Researcher: The target is a PilZ domain-containing protein from Desulfoluna, possibly just one domain of it: MTTKDRDGTVAKRAYDRKLCFFTDVDYALSEGVYSDPIRDISVGGVFIESENGPPTGERVQMLFSDYSGVDLVKLSGDVVRRGGNGFAVRFMCENTTELNKLKSYINSL

The starting nanobody, numbered sequentially like the target, is: QVQLVESGGGLVQAGDSLTLSCAASGRTFSLKEMGWFRQHPGKEREFVASISLSFDITYYADSVKGRFTISRDDVKNMVYLQMNSLKPEDTAVYYCAASSGPSSRFRASDADYWGQGTQVTVSS

Backbone model:
């Protein structure tokens, strides 16, 4: 059985990405706090849908809400790419506790 | 339900300082943003300062930066606005506002709760 090809990005990704359905992230920029949909997420980063995303290089604080109310995951990251209808943030996980919370959040999606 | 009550307004002279307080009561654990807006006579409410309760980050309007400081006391459920170097242009009704929505920029349209306002008058 052969699965359908994802296009041409197979060898370039460091982490498996999870497509998200109806999940938002809260994030803080220099000019304010926002809430926008997640397109996809991995342990390395997130793509956030937005028409007017921050410039590349901006530091972003993010709060990932577990709608079940169990845990909130707070992470920092840097904007590494803007394009299409959003922007990509590379996570800066500072310790094992943050990483484990992120993995648990991703698995709950 | 959240109730917001402002206090600390009054009449001061230009150059003086004044501290406004906002006491929050009710289901305050759900709040994500709190802040201050002001309304000059005959004008729309304008943003003054806010604090993100989720990220503990403060934001200020350009007209007040360097002069005003917003802070909070989570134990007392209080938010404060320290206003230094007051100018006659700061004369307005000051409103405390809060949001418990999914999170957004803290704009007047995003506020779920409002206080009744406190008058600040700065004379020459």
């Amino acid at each position: 059985m052969t699965t359908k090809d994802r296009d041409g990005t197979v060898a370039k990704r460091a982490y498996d990405r999870k497509l998200c359905f109806f999940t938002d992230v809260d994030y803080a920029l220099s000019e304010g706090v926002y809430s926008d949909p997640i397109r996809d997420i991995s342990v390395g980063g997130v793509f956030i849908e937005s028409e007017n995303g921050p410039p590349t290089g901006e530091r972003v604080q993010m709060l990932f809400s577990d709608y079940s109310g169990v845990d909130l995951v707070k992470l920092s990251g840097d904007v590494v790419r803007r394009g299409g209808n959003g922007f990509a943030v590379r996570f800066m996980c500072e310790n094992t506790t943050e990483l484990n919370k992120l993995k648990s959040y991703i698995n709950s999606l | 339900q959240v109730q917001l009550v402002e206090s600390g307004g009054g009449l001061v002279q230009a150059g003086d300082s004044l501290t406004l307080s906002c006491a929050a009561s009710g289901r305050t654990f759900s709040l994500k943003e709190m802040g201050w807006f002001r309304q000059h006579p005959g004008k729309e409410r304008e943003f003054v300062a806010s604090i993100s309760l989720s990220f503990d980050i403060t934001y200020y309007a350009d007209s007040v930066k360097g002069r005003f400081t917003i802070s909070r006391d989570d134990v007392k459920n209080m938010v404060y606005l320290q206003m230094n170097s007051l100018k006659p242009e700061d004369t307005a009704v000051y409103y405390c506002a809060a949001s418990s929505g999914p999170s957004s920029r803290f704009r007047a349209s995003d506020a779920d709760y409002w206080g009744q306002g406190t008058q600040v008058t700065v004379s020459s």

Modeller: All structures and binding outcomes here are predictions, and none is measured.

Researcher: In the first trial, do the nanobody substitutions Phe55Gln and Ser103Arg reduce predicted binding?

Modeller: Yes, sharply. In the starting design, Phe55 in CDR2 lies against the target's strand residues Asp26, Tyr27, Ala28, Val33, Gln61, Met62 and Leu63, while Ser103 in CDR3 meets Asp26. The variant has no reliable pose. Polar glutamine may be a poor substitute for the ring, though the arginine could also contribute.

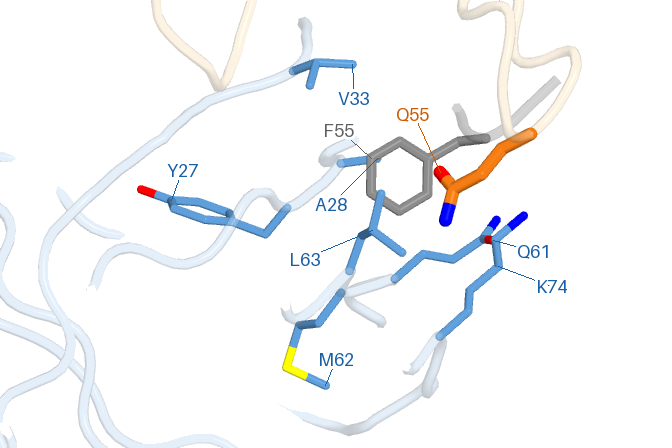
Phe55Gln superposed near target Tyr27, Ala28, Val33 and Leu63, with the old side chain gray, the new one orange and target residues blue. Only one of the repeated predictions is pictured each time, with dashes for its possible hydrogen bonds; the text follows the consensus of the predictions, so the two can differ.

Researcher: True or false: relative to the running best, Glu33Tyr with Phe55Val would favor binding.

Modeller: False; predicted binding falls steeply, and the placement becomes uncertain. Glu33 in CDR1 only grazes the target's Val33. Valine keeps position 55 hydrophobic but is probably too short to cover the same patch.

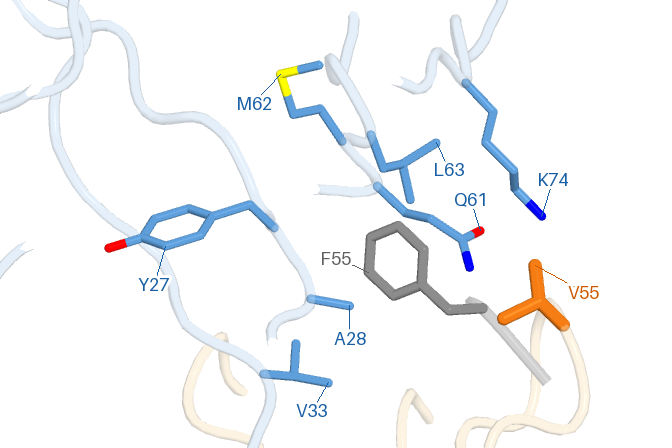
Phe55Val superposed near target Tyr27, Ala28, Val33 and Leu63.

Researcher: Would Glu33Ile and Ser103Gln make the binder better?

Modeller: Probably not; it looks worse. The old side chains touch the target's Val33 and Asp26 respectively, and the new ones cannot be placed with confidence. Those modest contacts don't explain the loss.

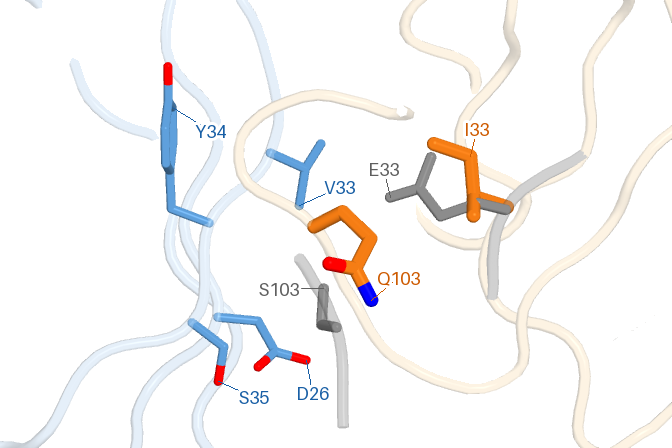
Ser103Gln and Glu33Ile superposed near target Asp26, Val33, Tyr34 and Ser35.

Researcher: Is Ser52Val with Pro102Asn likely to strengthen binding?

Modeller: No, it probably weakens it. Ser52 in CDR2 brushes the target's Val33, and Pro102 in CDR3 brushes its Asp26 and Ser35. No dependable pose emerges, so the cause is unclear.

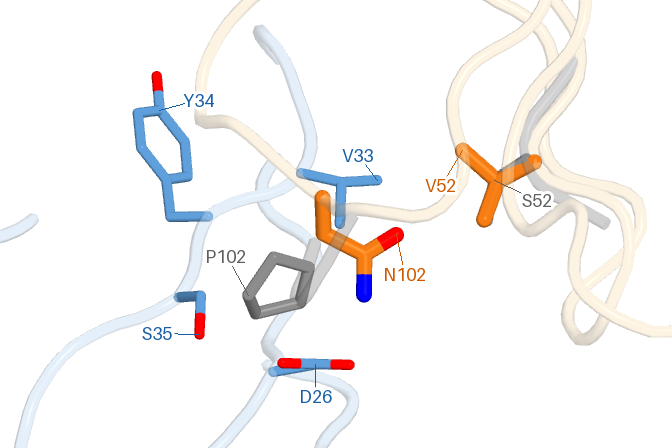
Pro102Asn and Ser52Val superposed near target Asp26, Val33, Tyr34 and Ser35.

Researcher: Do Phe55Tyr and Arg105Gln reduce predicted binding?

Modeller: Yes, greatly, leaving no credible pose. Tyrosine keeps the ring but adds a hydroxyl that the patch may not accommodate. Arg105 in CDR3, which rests against the target's Tyr34, is replaced too, so either could be responsible.

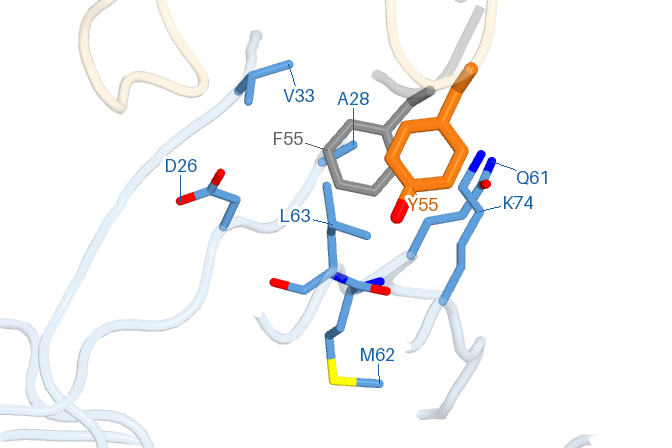
Phe55Tyr superposed near target Asp26, Ala28, Val33 and Leu63.

Researcher: True or false: Ser54Gln with Ile57Val, both in CDR2, would favor binding.

Modeller: True, by the predictions, and both carry forward into the running best. Ser54 offers only a backbone hydrogen bond to the target's Lys74. The longer glutamine keeps it, hydrogen-bonds to Asp26 and lies against Asp26 and Leu63. Val57, like isoleucine, skims the target's Ala28 and Gln61, and now Val33 too. Glutamine's reach seems the likelier explanation, though it is not isolated.

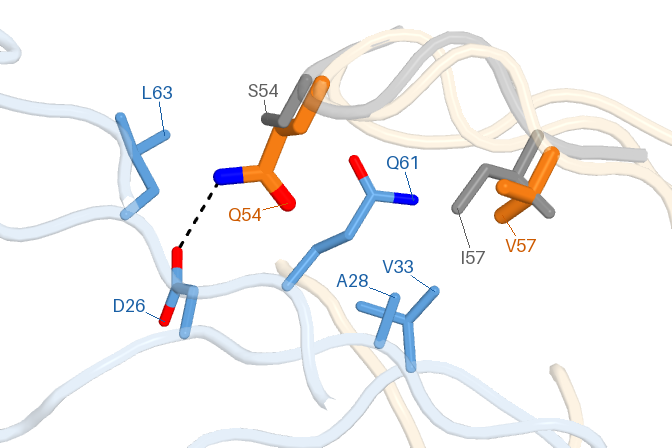
Ser54Gln and Ile57Val near target Asp26, Ala28, Val33, Gln61 and Leu63.

Researcher: Would Ser104Ile and Arg105His, in CDR3, make the binder better?

Modeller: Probably not; it looks worse. Ile104 sits more firmly against the target's Tyr34 than serine does. But where Arg105 lightly touches Glu31, Val33 and Tyr34, histidine reaches only Glu31, and the binder's Tyr59 loses contact with target Ser30. Arginine's length and charge may matter beside this acidic loop.

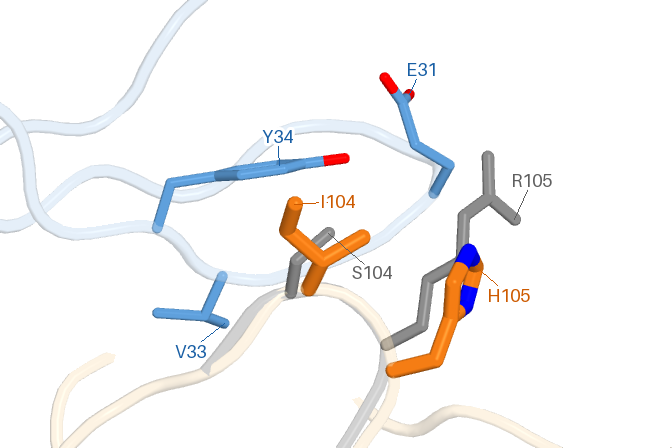
Arg105His and Ser104Ile near target Glu31, Val33 and Tyr34.

Researcher: Are Phe29Ser, Ser99Thr, Pro102Val and Ala111Val together likely to strengthen binding?

Modeller: Yes, likely, and all four join the running best. Where proline only brushes the target's Asp26 and Ser35, Val102 nestles against both, plus Val33 and Tyr34. Its branched, nonpolar side chain plausibly fits these strands better. Position 29 in CDR1 and positions 99 and 111 in CDR3 make no lasting contact before or after, but could help indirectly.

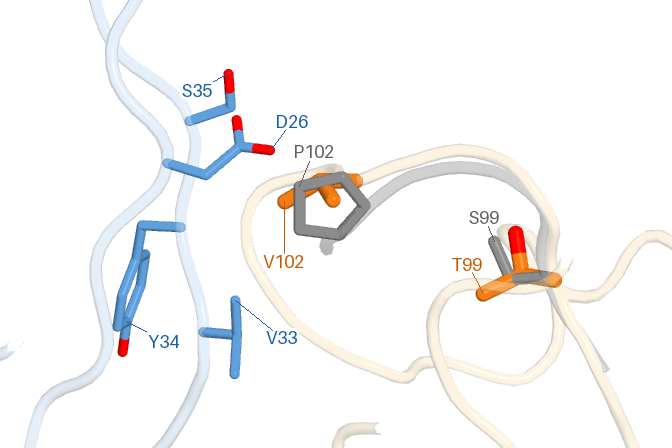
Pro102Val and Ser99Thr, with target Asp26, Val33, Tyr34 and Ser35.

Researcher: Do Tyr59Ile and Ser103Gly reduce predicted binding?

Modeller: Yes, they do. Tyr59 in CDR2 hydrogen-bonds to the target backbone at Leu29 and Gly32 and covers Ser30 through Val33. Isoleucine, with no hydroxyl or ring, keeps only Glu31. Gly103 adds faint contacts with target Tyr34 and Ser35, and Ser104 gains a backbone hydrogen bond to Val33, apparently too little to compensate.

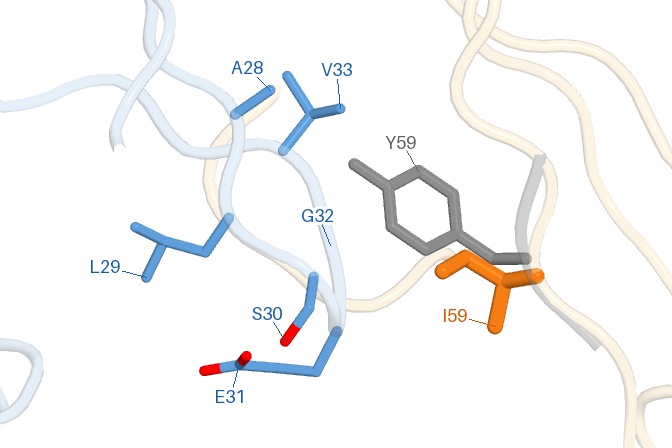
Tyr59Ile near target Leu29, Ser30, Glu31, Gly32 and Val33.

Researcher: True or false: Gln54Asp with Val102Pro would favor binding.

Modeller: False; it is predicted to disfavor binding strongly. Asp54 keeps the Leu63 and Lys74 contacts but loses the hydrogen bond to Asp26, and its negative charge near the target's Asp26 and Asp71 probably repels. Pro102 retains only Ser35 of valine's partners. The binder also shifts, and Tyr59 leaves target Ser30.

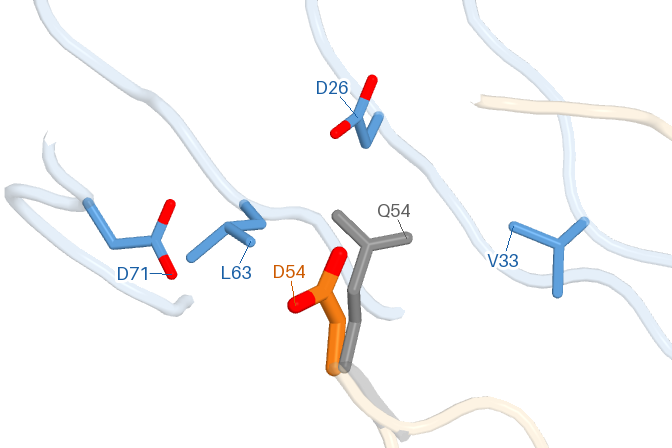
Gln54Asp near target Asp26, Val33, Leu63 and Asp71.

Researcher: Would Gln54Phe, Ser104Ile, Arg107Thr and Ala108Val make the binder better?

Modeller: Probably not; it looks much worse, with no trustworthy pose. Phenylalanine cannot supply glutamine's hydrogen bond to the target's Asp26, which may matter. Ser104 had been resting on target Tyr34, while CDR3 positions 107 and 108 had no consistent contact. Their effects can't be separated.

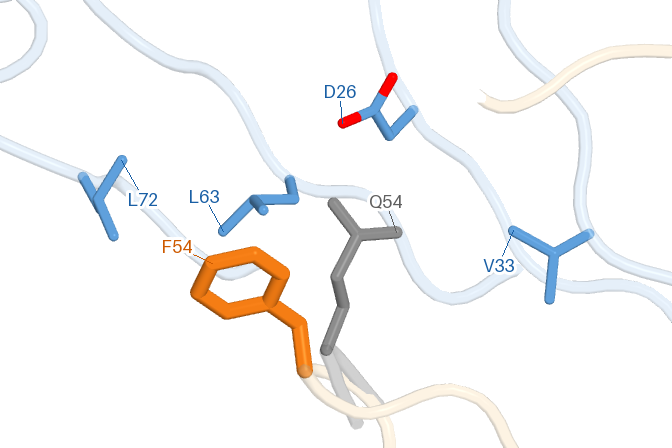
Gln54Phe near target Asp26, Val33, Leu63 and Leu72.

Researcher: Is Glu33Ala with Ser104Ile likely to strengthen binding?

Modeller: Yes, likely, and both enter the running best. Ala33 gives up a slight touch on the target's Val33, and position 104 trades Tyr34 for light contact with Glu31, Gly32 and Val33. Arg105 gains a hydrogen bond to Glu31's backbone, while Tyr59 loses its bond to Leu29 and its contacts with Ser30 and Glu31. Removing a negative charge near an acidic surface might help, but the contacts don't settle it. Ile104 also appears in two losing variants, so context may matter.

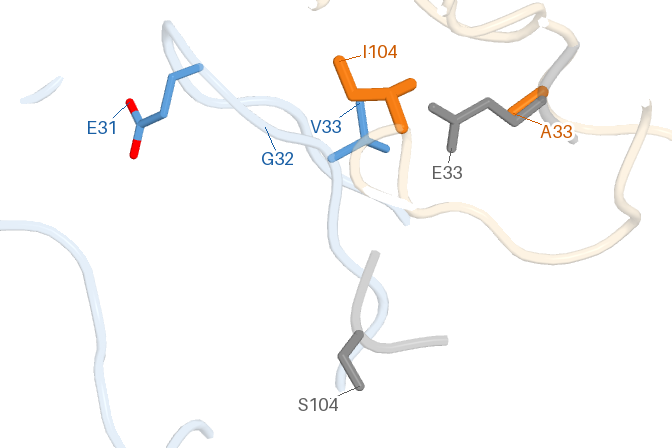
Ser104Ile and Glu33Ala superposed, with target Glu31, Gly32 and Val33.

Researcher: Do Phe55Asn, Ser103Asp, Ile104Phe and Arg105Ile reduce predicted binding?

Modeller: Yes, severely, and no clear pose remains. Asparagine is small and polar for Phe55's patch, which now includes target Lys74, and isoleucine cannot replace arginine's hydrogen bond to Glu31. Positions 103 and 104, both lightly touching target Val33, gain charge and bulk respectively. Any of these could hurt.

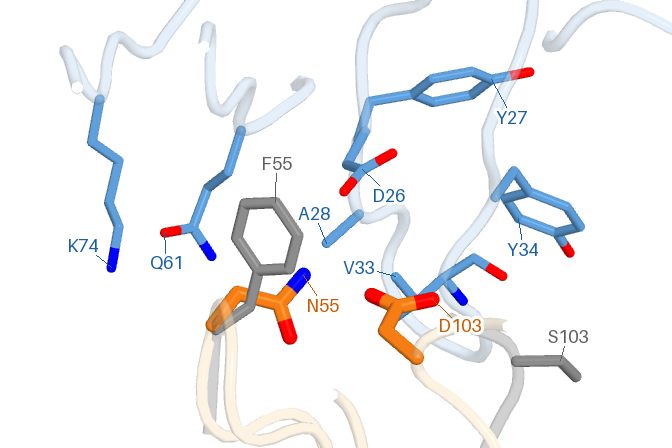
Phe55Asn and Ser103Asp superposed near target Asp26, Tyr27, Val33 and Tyr34.

Researcher: True or false: Phe55Leu with Arg105Lys would favor binding.

Modeller: False; predicted binding drops heavily, and the placement is unresolved. Leucine stays hydrophobic and lysine stays positive, so shape may count: the flat ring across the target's strands, or arginine's guanidinium group beside Glu31.

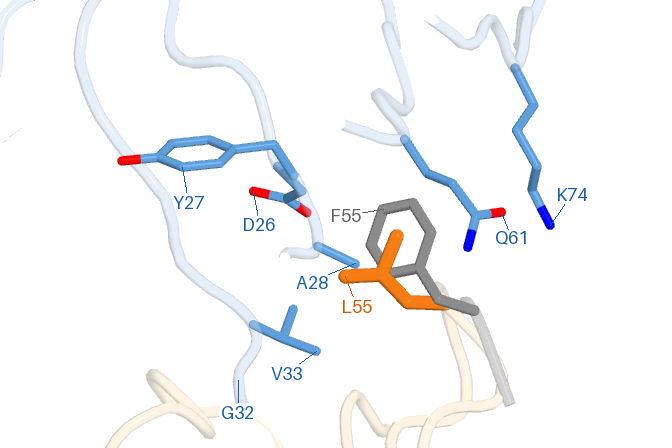
Phe55Leu superposed near target Tyr27, Ala28, Val33 and Gln61.

Researcher: Would Gln54Ser and Ile104Ala make the binder better?

Modeller: Probably not; it looks far worse. Ser54 keeps only the backbone bond to the target's Lys74, giving up Asp26 and Leu63. Ala104 grazes Val33 and Tyr34 but leaves Glu31 and Gly32. The binder moves, and Arg105 loses its hydrogen bond. Tyr59 regains its bond to target Leu29 and contact with Glu31 and Gly32, which seemingly cannot offset the losses.

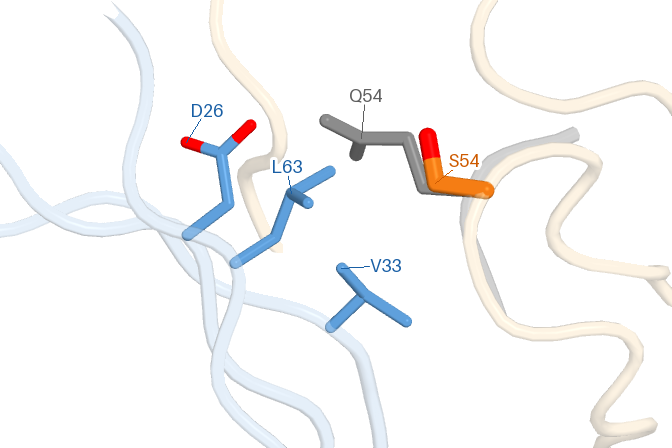
Gln54Ser near target Asp26, Val33 and Leu63.

Researcher: Are Lys32Asn, Gln54Leu, Phe55Ile and Ile104Leu likely to strengthen binding?

Modeller: No, they probably weaken it greatly, leaving the pose undetermined. Lys32 in CDR1 forms a salt bridge with the target's Asp26, and neither that nor Gln54's hydrogen bond is possible with the new side chains. The ring at 55 goes too, probably mattering more than the swap at lightly engaged 104.

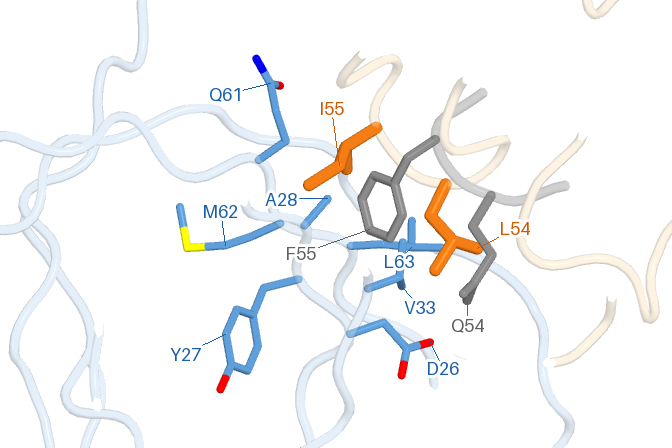
Phe55Ile and Gln54Leu near target Asp26, Tyr27, Ala28, Val33 and Leu63.

Researcher: Do Lys32Gln and Val57Glu reduce predicted binding?

Modeller: Yes, drastically, with no convincing pose. Neutral glutamine cannot form the salt bridge to the target's Asp26. Glutamate puts a negative charge where valine skims target Ala28, Leu29, Ser30, Gly32 and Val33. Either could explain it.

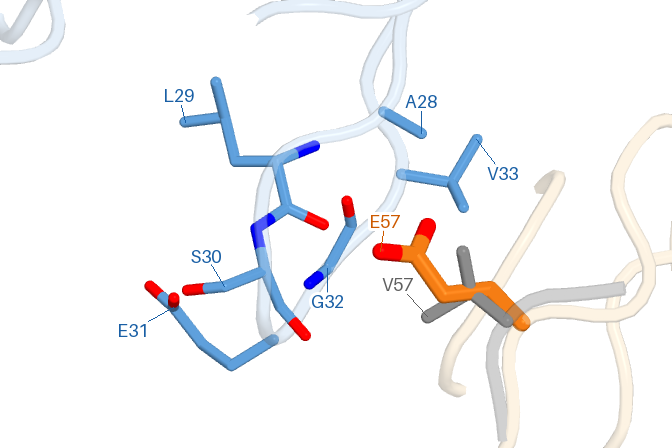
Val57Glu superposed near target Ala28 through Val33.

Researcher: Which design is best overall?

Modeller: The one carrying Phe29Ser, Glu33Ala, Ser54Gln, Ile57Val, Ser99Thr, Pro102Val, Ser104Ile and Ala111Val. It is predicted to bind far better than the start, with a confidently modelled interface: QVQLVESGGGLVQAGDSLTLSCAASGRTSSLKAMGWFRQHPGKEREFVASISLQFDVTYYADSVKGRFTISRDDVKNMVYLQMNSLKPEDTAVYYCAATSGVSIRFRASDVDYWGQGTQVTVSS

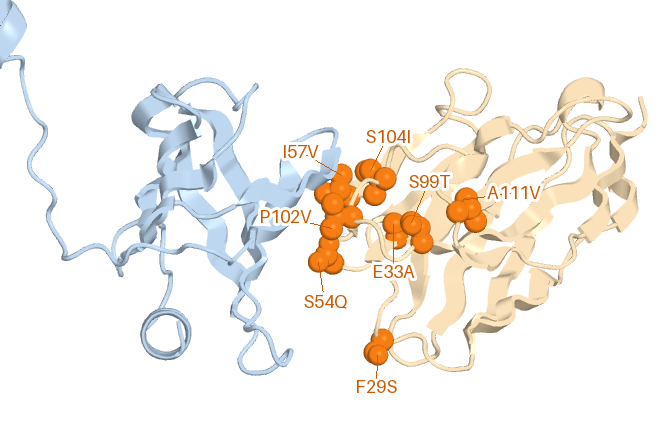
The whole final complex, with the target pale blue, the binder pale orange and side chains that differ from the start as orange spheres.

Researcher: What does this target want from a binder?

Modeller: The predictions favor phenylalanine at binder position 55, spread across the target's strands around Ala28, Val33 and Leu63. Target Asp26 is best met by a positive lysine at 32 and a long, neutral hydrogen-bond donor, glutamine, at 54. They also favor a compact branched valine at 102 against target Val33 through Ser35, arginine at 105 reaching Glu31's backbone, and tyrosine over isoleucine at 59.

They disfavor negative charge near Asp26, losing that residue's partners, and replacing Phe55 or Arg105, even with similar residues. Since every trial combines substitutions, each single-position preference remains an inference.